Student: What is the target, and where does the binder sit?

Tutor: It is a bacterial DUF3574 domain-containing protein, possibly just one domain of it. An 86-residue helical minibinder lies across several of its strands and the neighboring loops. Every structure and change in binding discussed here is computed rather than measured.

Student: The target's sequence is: MREYDLYVPLTYNDGTPIEPEKLGRLKDRLLDAFGGLTFFPQRSEGHWKVGDVAFRDEIVILRVLTADQARARRFFRSLKEELKRELRQEEILIVEKKAQVI

The starting binder is: SLYEFLKSVFSEEELAAIIEQVKKKPGGPELLFQALEAVQEKFANSPNPSEIRFNAKAVIRIYLSSDDDDDDLAESLERVRRSLLQ

Co-folded model of the target and the binder:
């Protein structure tokens, strides 16, 4: 079982908000491809905390669990390049980790 | 230097908090420093402050959010580093 964490900004580089429907379509694509996802929004705080200090941060994380590593790697490799263009980013980080099933 | 880079990206308060949390992690922060150097290199010729800060925060979050026993941290950060340096 592998876990894939996709780090998505909520603003373009000039500070303009990314259209919410783009995030919605991204969530739908992950649901369609993998049957489920976990979403880690920071919208309620507007911040990410490090210890007692809140960071002003517009990051969301979309997490997918799958046993099909080969399909997931192909999917995310393609998605990464598409998101770089669509979100006008020079990099989109996707983190793969082992996940143990208990 | 990496320290001067981090000072240009984060406030003094933010950087102090990052350092405090990094010190609590077992082992040395070499993997974190290598990944942050890759962020610095990735954006050396096309400095976008918003994207630089976003990626630096993501790298720090990956490092700090790992479990104390997370054997995959080294692999994850090395994959991130290679991706940034492509």

Each step is compared with the running best, initially this binder. The first changes serine 46 to proline, in a binder loop where the serine hydrogen-bonds to target Glu90. What happens?

Tutor: Predicted affinity decreases, and the binder cannot be placed reliably. Proline lacks the hydroxyl and restricts the backbone, either of which might unsettle the loop.

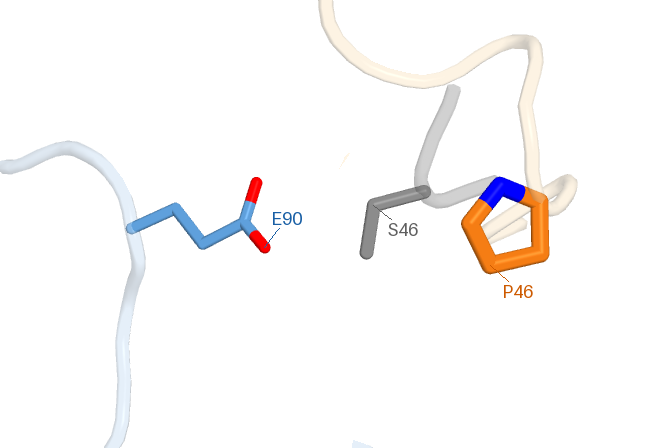
Serine 46 to proline near target Glu90, with the old side chain gray, the new one orange and target residues blue. Each close-up shows one of several predicted models, with close polar atoms joined by dashes; the description keeps to bonds found in a majority of the models.

Student: Next come glutamine 21 to alanine and arginine 61 to histidine. The glutamine rests on target Val50 and Gly51, the arginine on target Trp48 and Ile61.

Tutor: Predicted affinity increases greatly, making this the running best. Ala21 only grazes Val50, while His61 hydrogen-bonds to target Tyr7 and lies against both it and Trp48. A compact polar ring plausibly suits these aromatics, though either substitution could be responsible.

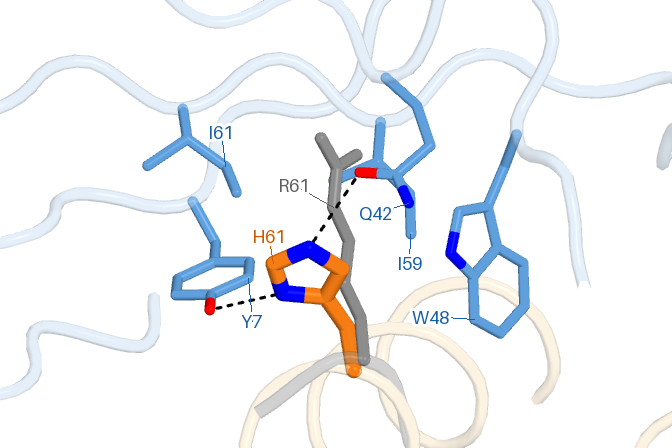
Arginine 61 to histidine among target Tyr7, Trp48 and Ile61.

Student: What about glutamate 14 to leucine, alanine 58 to leucine and isoleucine 62 to alanine? Glu14 touches target Phe55. The other two meet target Tyr7, and Ile62 also reaches target Val95.

Tutor: There is a large decrease in predicted affinity, with no dependable placement. Leu58 may crowd Tyr7 while Ala62 leaves a gap, but that is conjecture.

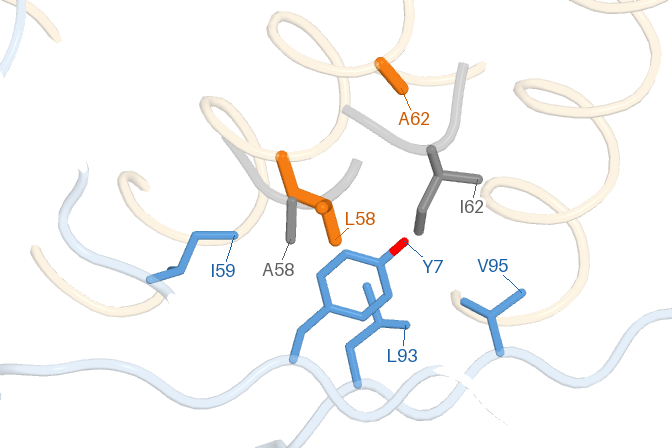
Alanine 58 to leucine and isoleucine 62 to alanine near target Tyr7 and Val95.

Student: Now take glutamate 51 to lysine, serine 76 to alanine and arginine 79 to alanine. Glu51 hydrogen-bonds to target Asn13 and the backbone of target Glu90 and Glu91. Ser76 bonds to the backbone of target Glu96, while Arg79 pairs with that residue's charge and sits near target Arg73.

Tutor: Predicted affinity decreases sharply. Lys51 forms a salt bridge with Glu90, but the old hydrogen bonds vanish and the alanines make little contact. Binder Asp72 also loses its bond to the backbone of target Lys98. One new charge pair probably cannot replace so much polar anchoring.

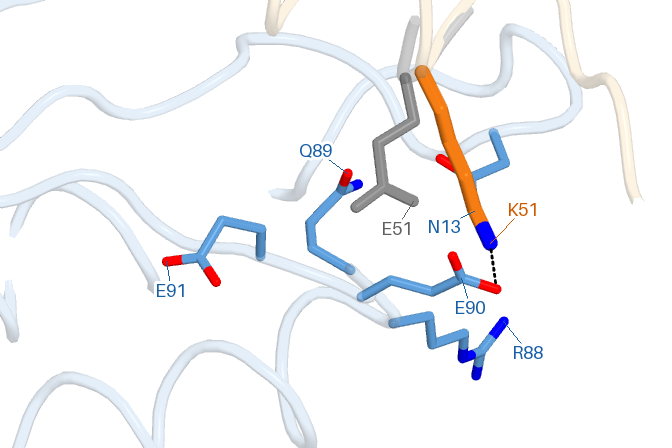
Glutamate 51 to lysine beside target Asn13, Glu90 and Glu91.

Student: And lysine 42 to glycine with aspartate 72 to leucine? The lysine bonds to the backbone of target Glu90 and pairs with target Glu91; the aspartate bonds to the backbone of target Lys98.

Tutor: The decrease in predicted affinity is large, and the binder's position becomes uncertain. Neither replacement can make those side-chain bonds, and glycine may also loosen its helix.

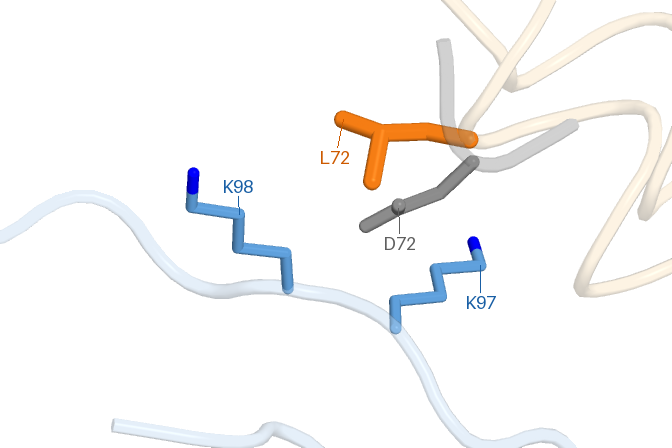
Aspartate 72 to leucine near target Lys97 and Lys98.

Student: Suppose we change arginine 53 to leucine and asparagine 55 to glutamate. The arginine has a salt bridge to target Asp57, and the asparagine brushes target Glu91 and Leu93.

Tutor: Predicted affinity decreases steeply, and no trustworthy arrangement emerges. Losing a charge pair while putting an acid near Glu91 could explain it.

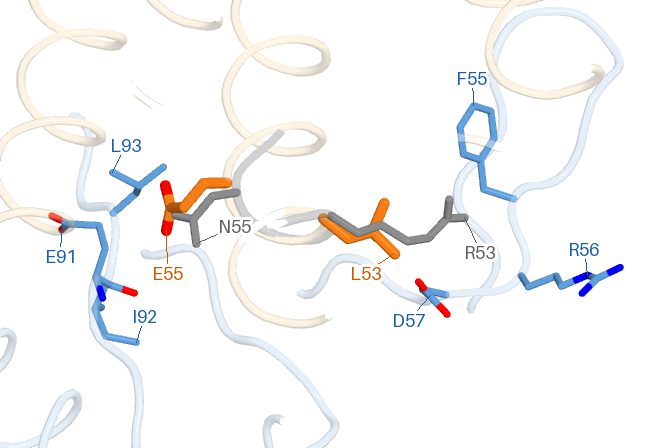
Arginine 53 to leucine and asparagine 55 to glutamate, overlaid on the earlier pose, near target Asp57, Glu91 and Leu93.

Student: How about arginine 53 to histidine and aspartate 72 to tyrosine? These are the partners of target Asp57 and Lys98.

Tutor: They decrease predicted affinity. His53 has no lasting contact, and Tyr72 leans on target Lys97 and Lys98 without the backbone bond. Histidine is shorter and mostly neutral, so it is probably a poor partner for Asp57, though both changes may contribute.

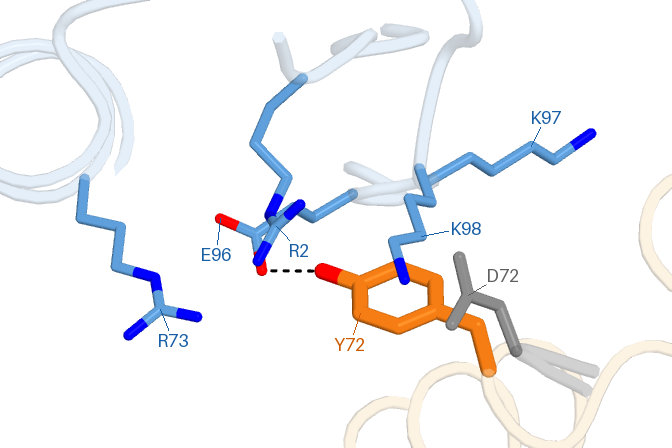
Aspartate 72 to tyrosine beside target Lys97 and Lys98.

Student: What does serine 76 to aspartate do alone? The serine hydrogen-bonds to the backbone of target Glu96.

Tutor: Predicted affinity decreases. Asp76 just skims target Glu96 and Lys97, and binder Asp72 loses its backbone bond, as in the step containing Ala76. The small hydroxyl seems to help seat this helix against the target strand.

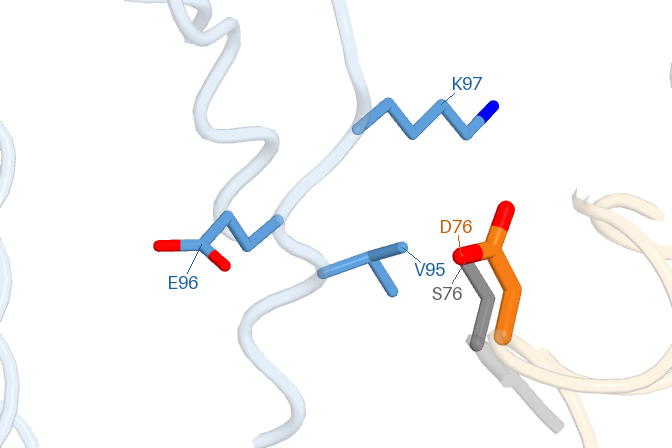
Serine 76 to aspartate next to target Glu96 and Lys97.

Student: Then comes phenylalanine 43 to asparagine, with aspartate 72 to tyrosine. The phenylalanine lies against target Glu90, and the aspartate holds the backbone of target Lys98.

Tutor: Here predicted affinity decreases markedly. Asn43 loses touch with the target, while Tyr72 hydrogen-bonds to target Arg2. Contacts also shift around target Val50 and Val53. The phenyl ring may support the Glu90 loop, but its role isn't isolated.

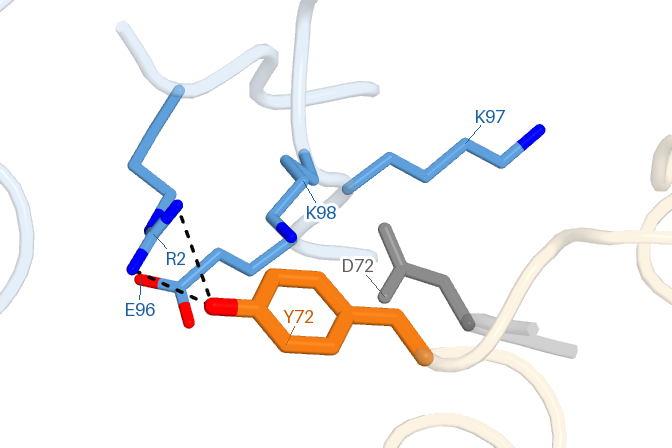
Aspartate 72 to tyrosine with target Arg2, Lys97 and Lys98.

Student: Consider asparagine 48 to threonine, asparagine 55 to tryptophan and serine 83 to tyrosine. Asn48 touches target Asn13, Asn55 grazes target Glu91 and Leu93, and Ser83 hydrogen-bonds to target Lys80 and Glu91.

Tutor: A large decrease in predicted affinity follows. Thr48 keeps its contact and both new rings reach Glu91, with Trp55 also meeting Leu93. However, the serine's bonds disappear, and binder Lys42 and Phe43 no longer rest on target Glu90. The added bulk may displace that loop.

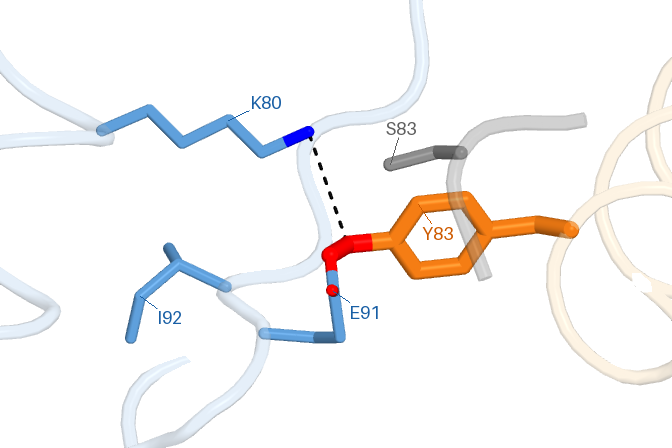
Serine 83 to tyrosine near target Lys80 and Glu91.

Student: What of phenylalanine 54 to tyrosine and isoleucine 62 to phenylalanine? Phe54 nestles among target Tyr7, Val8, Pro9 and Ile59, while Ile62 touches target Tyr7 and Val95.

Tutor: Predicted affinity decreases, although Tyr54 hydrogen-bonds to the backbone of target Tyr7 and Leu93. It loses Val8, and Phe62 loses Tyr7. The original shapes probably fit this largely nonpolar patch more closely.

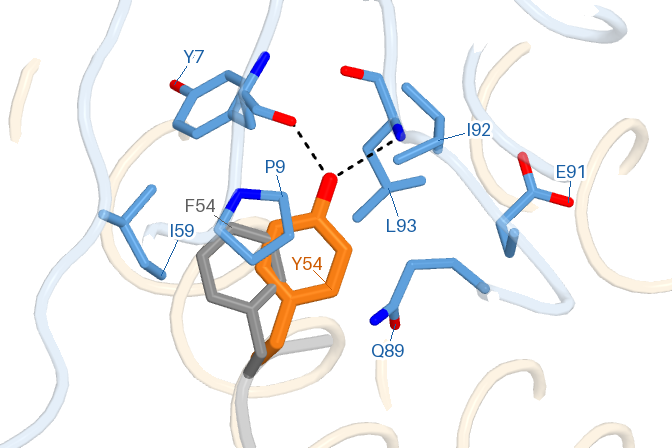
Phenylalanine 54 to tyrosine among target Tyr7, Pro9, Ile59 and Leu93.

Student: And asparagine 55 to isoleucine by itself, where the asparagine only brushes target Glu91 and Leu93?

Tutor: Predicted affinity increases, and this joins the running best. Ile55 settles against both residues, although binder Val80 eases off Leu93. A medium nonpolar side chain likely covers the leucine and the glutamate's carbon stem without tryptophan's bulk or an acid's repulsion.

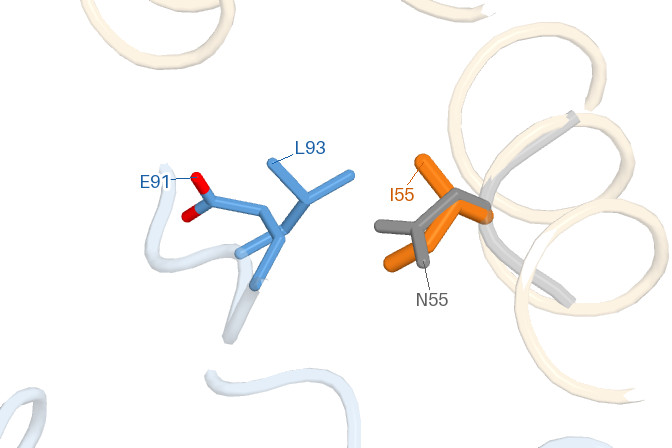
Asparagine 55 to isoleucine beside target Glu91 and Leu93.

Student: Next are isoleucine 18 to threonine, lysine 42 to leucine and phenylalanine 43 to leucine. Ile18 touches target Phe55, the other two touch target Glu90, and Lys42 also pairs with target Glu91.

Tutor: Together they greatly decrease predicted affinity. None of the replacements holds a contact, and binder Phe10 and Glu14 also leave Phe55. Two separate patches appear to loosen at once.

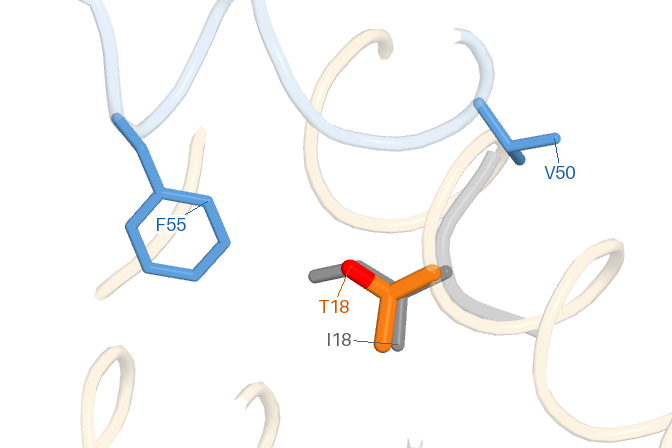
Isoleucine 18 to threonine near target Val50 and Phe55.

Student: What about isoleucine 55 to glutamate with valine 80 to alanine? The isoleucine covers target Glu91 and Leu93; the valine lightly touches target Leu93 and Val95.

Tutor: Predicted affinity decreases heavily, and the binder has no reliable placement, as in the earlier step with Glu55. That suggests an acid is unwelcome beside Glu91, although it is accompanied by another substitution both times.

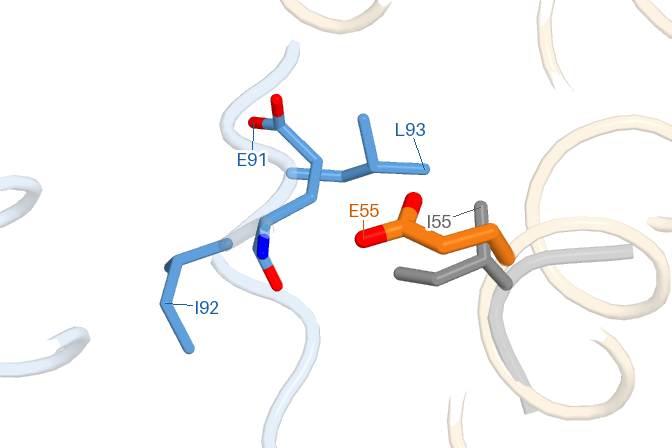
Isoleucine 55 to glutamate, overlaid on the earlier pose, beside target Glu91 and Leu93.

Student: Now glutamate 13 to lysine and glutamate 51 to glutamine. Glu13 rests on target Val53, and Glu51 bonds to target Asn13 and the backbone of target Glu90 and Glu91.

Tutor: The result is a decrease in predicted affinity. Lys13 still touches Val53, but Gln51 keeps only the bond to Glu90. A carboxylate accepts hydrogen bonds through both oxygens, which an amide cannot, so position 51 is the likelier cause.

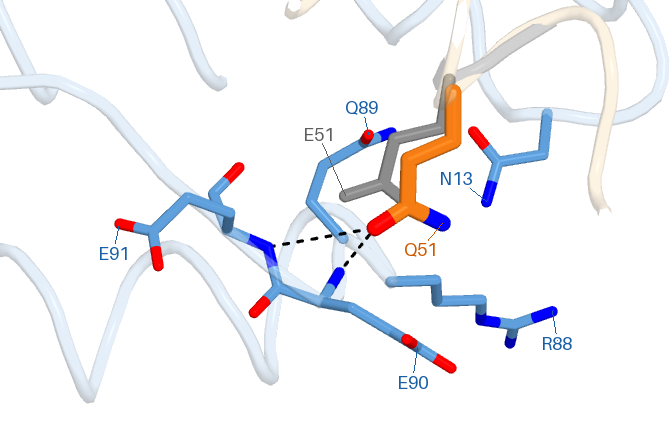
Glutamate 51 to glutamine with target Asn13, Glu90 and Glu91.

Student: And glutamate 51 to alanine with aspartate 72 to tryptophan? Those acids hydrogen-bond to the target's Asn13 and Glu90 loops and to its Lys98 backbone, respectively.

Tutor: Predicted affinity shows a large decrease. Ala51 hardly reaches target Asn13 and Gln89, Trp72 merely leans on Lys98, and binder Lys42 loses its salt bridge. Nonpolar contact apparently cannot make up for the missing bonds.

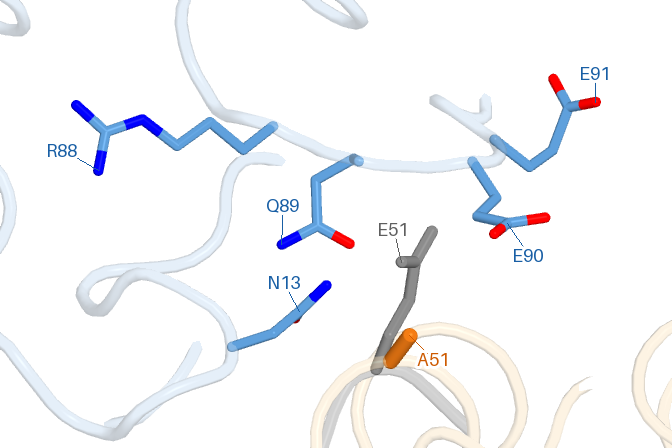
Glutamate 51 to alanine near target Asn13, Gln89 and Glu90.

Student: Take lysine 57 to isoleucine, leucine 73 to aspartate and serine 83 to glutamine. The lysine lies along target Trp48 and Ile59 and binds target Asp57 through both charge and backbone. Leu73 has no stable contact, and Ser83 bonds to target Lys80.

Tutor: Predicted affinity increases, so all three enter the running best. Ile57 gives up the polar bonds but fits against target Trp48, Phe55, Asp57 and Ile59. Asp73 forms a salt bridge with target Lys97, and Gln83 hydrogen-bonds to target Glu91 and the backbone of target Ile92. Binder Ser76 and Arg79 both bond to the Glu96 backbone on the target, though the arginine's salt bridge goes. Any of these changes could drive the gain.

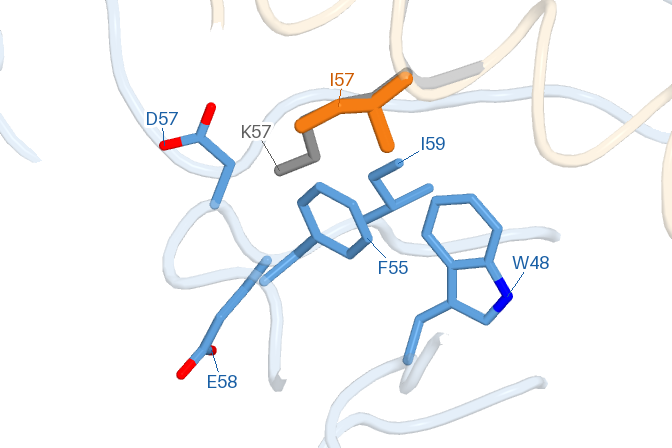
Lysine 57 to isoleucine among target Trp48, Phe55, Asp57 and Ile59.

Student: What about isoleucine 57 to methionine, in that cluster of target Trp48, Phe55, Asp57 and Ile59?

Tutor: Predicted affinity is essentially unchanged, so isoleucine stays. Methionine touches the same residues, suggesting that the site accepts either nonpolar shape.

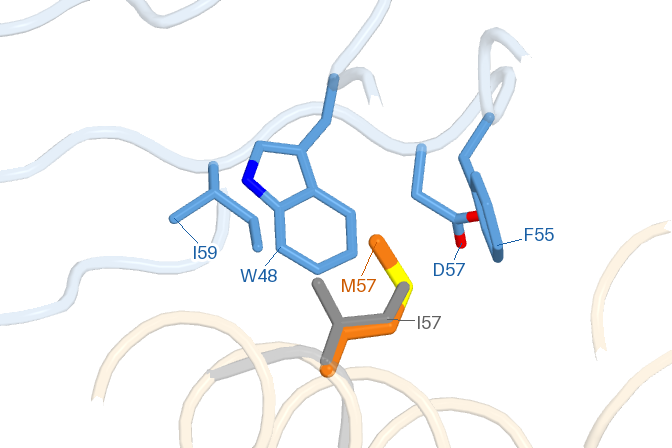
Isoleucine 57 to methionine among target Trp48, Phe55, Asp57 and Ile59.

Student: Which design is best overall?

Tutor: The one carrying Ala21, Ile55, Ile57, His61, Asp73 and Gln83. Its predicted affinity is far above that of the start, and its interface is modelled with confidence.

Its sequence is: SLYEFLKSVFSEEELAAIIEAVKKKPGGPELLFQALEAVQEKFANSPNPSEIRFIAIAVIHIYLSSDDDDDDDAESLERVRRQLLQ

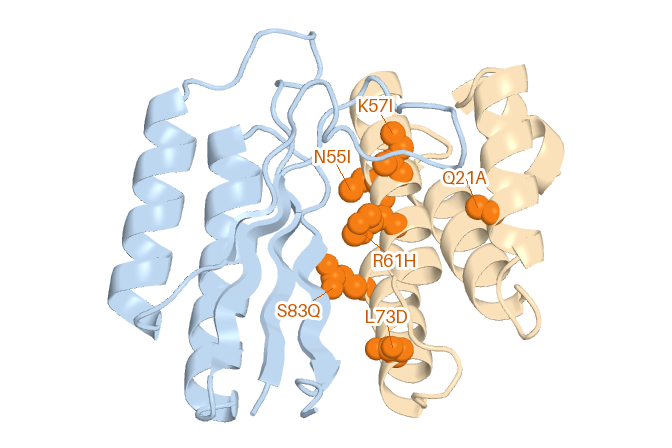
The final complex, with the target pale blue, the binder pale orange and side chains that differ from the start as orange spheres.

Student: So what does this target want from a binder?

Tutor: The predictions favor a closely fitted, mostly nonpolar center. Binder Phe54, Ala58 and Ile62 cover target Tyr7 and its surroundings, with His61 adding a hydrogen bond. Isoleucine at binder position 55 meets target Leu93, and isoleucine or methionine at 57 meets target Trp48 and Ile59. Binder Phe10 and Ile18 flank target Phe55.

Around that center, they favor specific polar partners. Binder Glu51 and Gln83 hydrogen-bond around the target's Glu90 loop, supported by Lys42 and Phe43. Binder Arg53 pairs with target Asp57, and Asp73 with target Lys97, while binder Asp72 and Ser76 hold the target strand's backbone.

They disfavor proline at binder position 46, an acid at 55 or 76, bulky rings at both 55 and 83, and replacing the acids at 51 and 72. Apart from the proline and Asp76, those warnings come from combined substitutions, so they are less certain for any one position.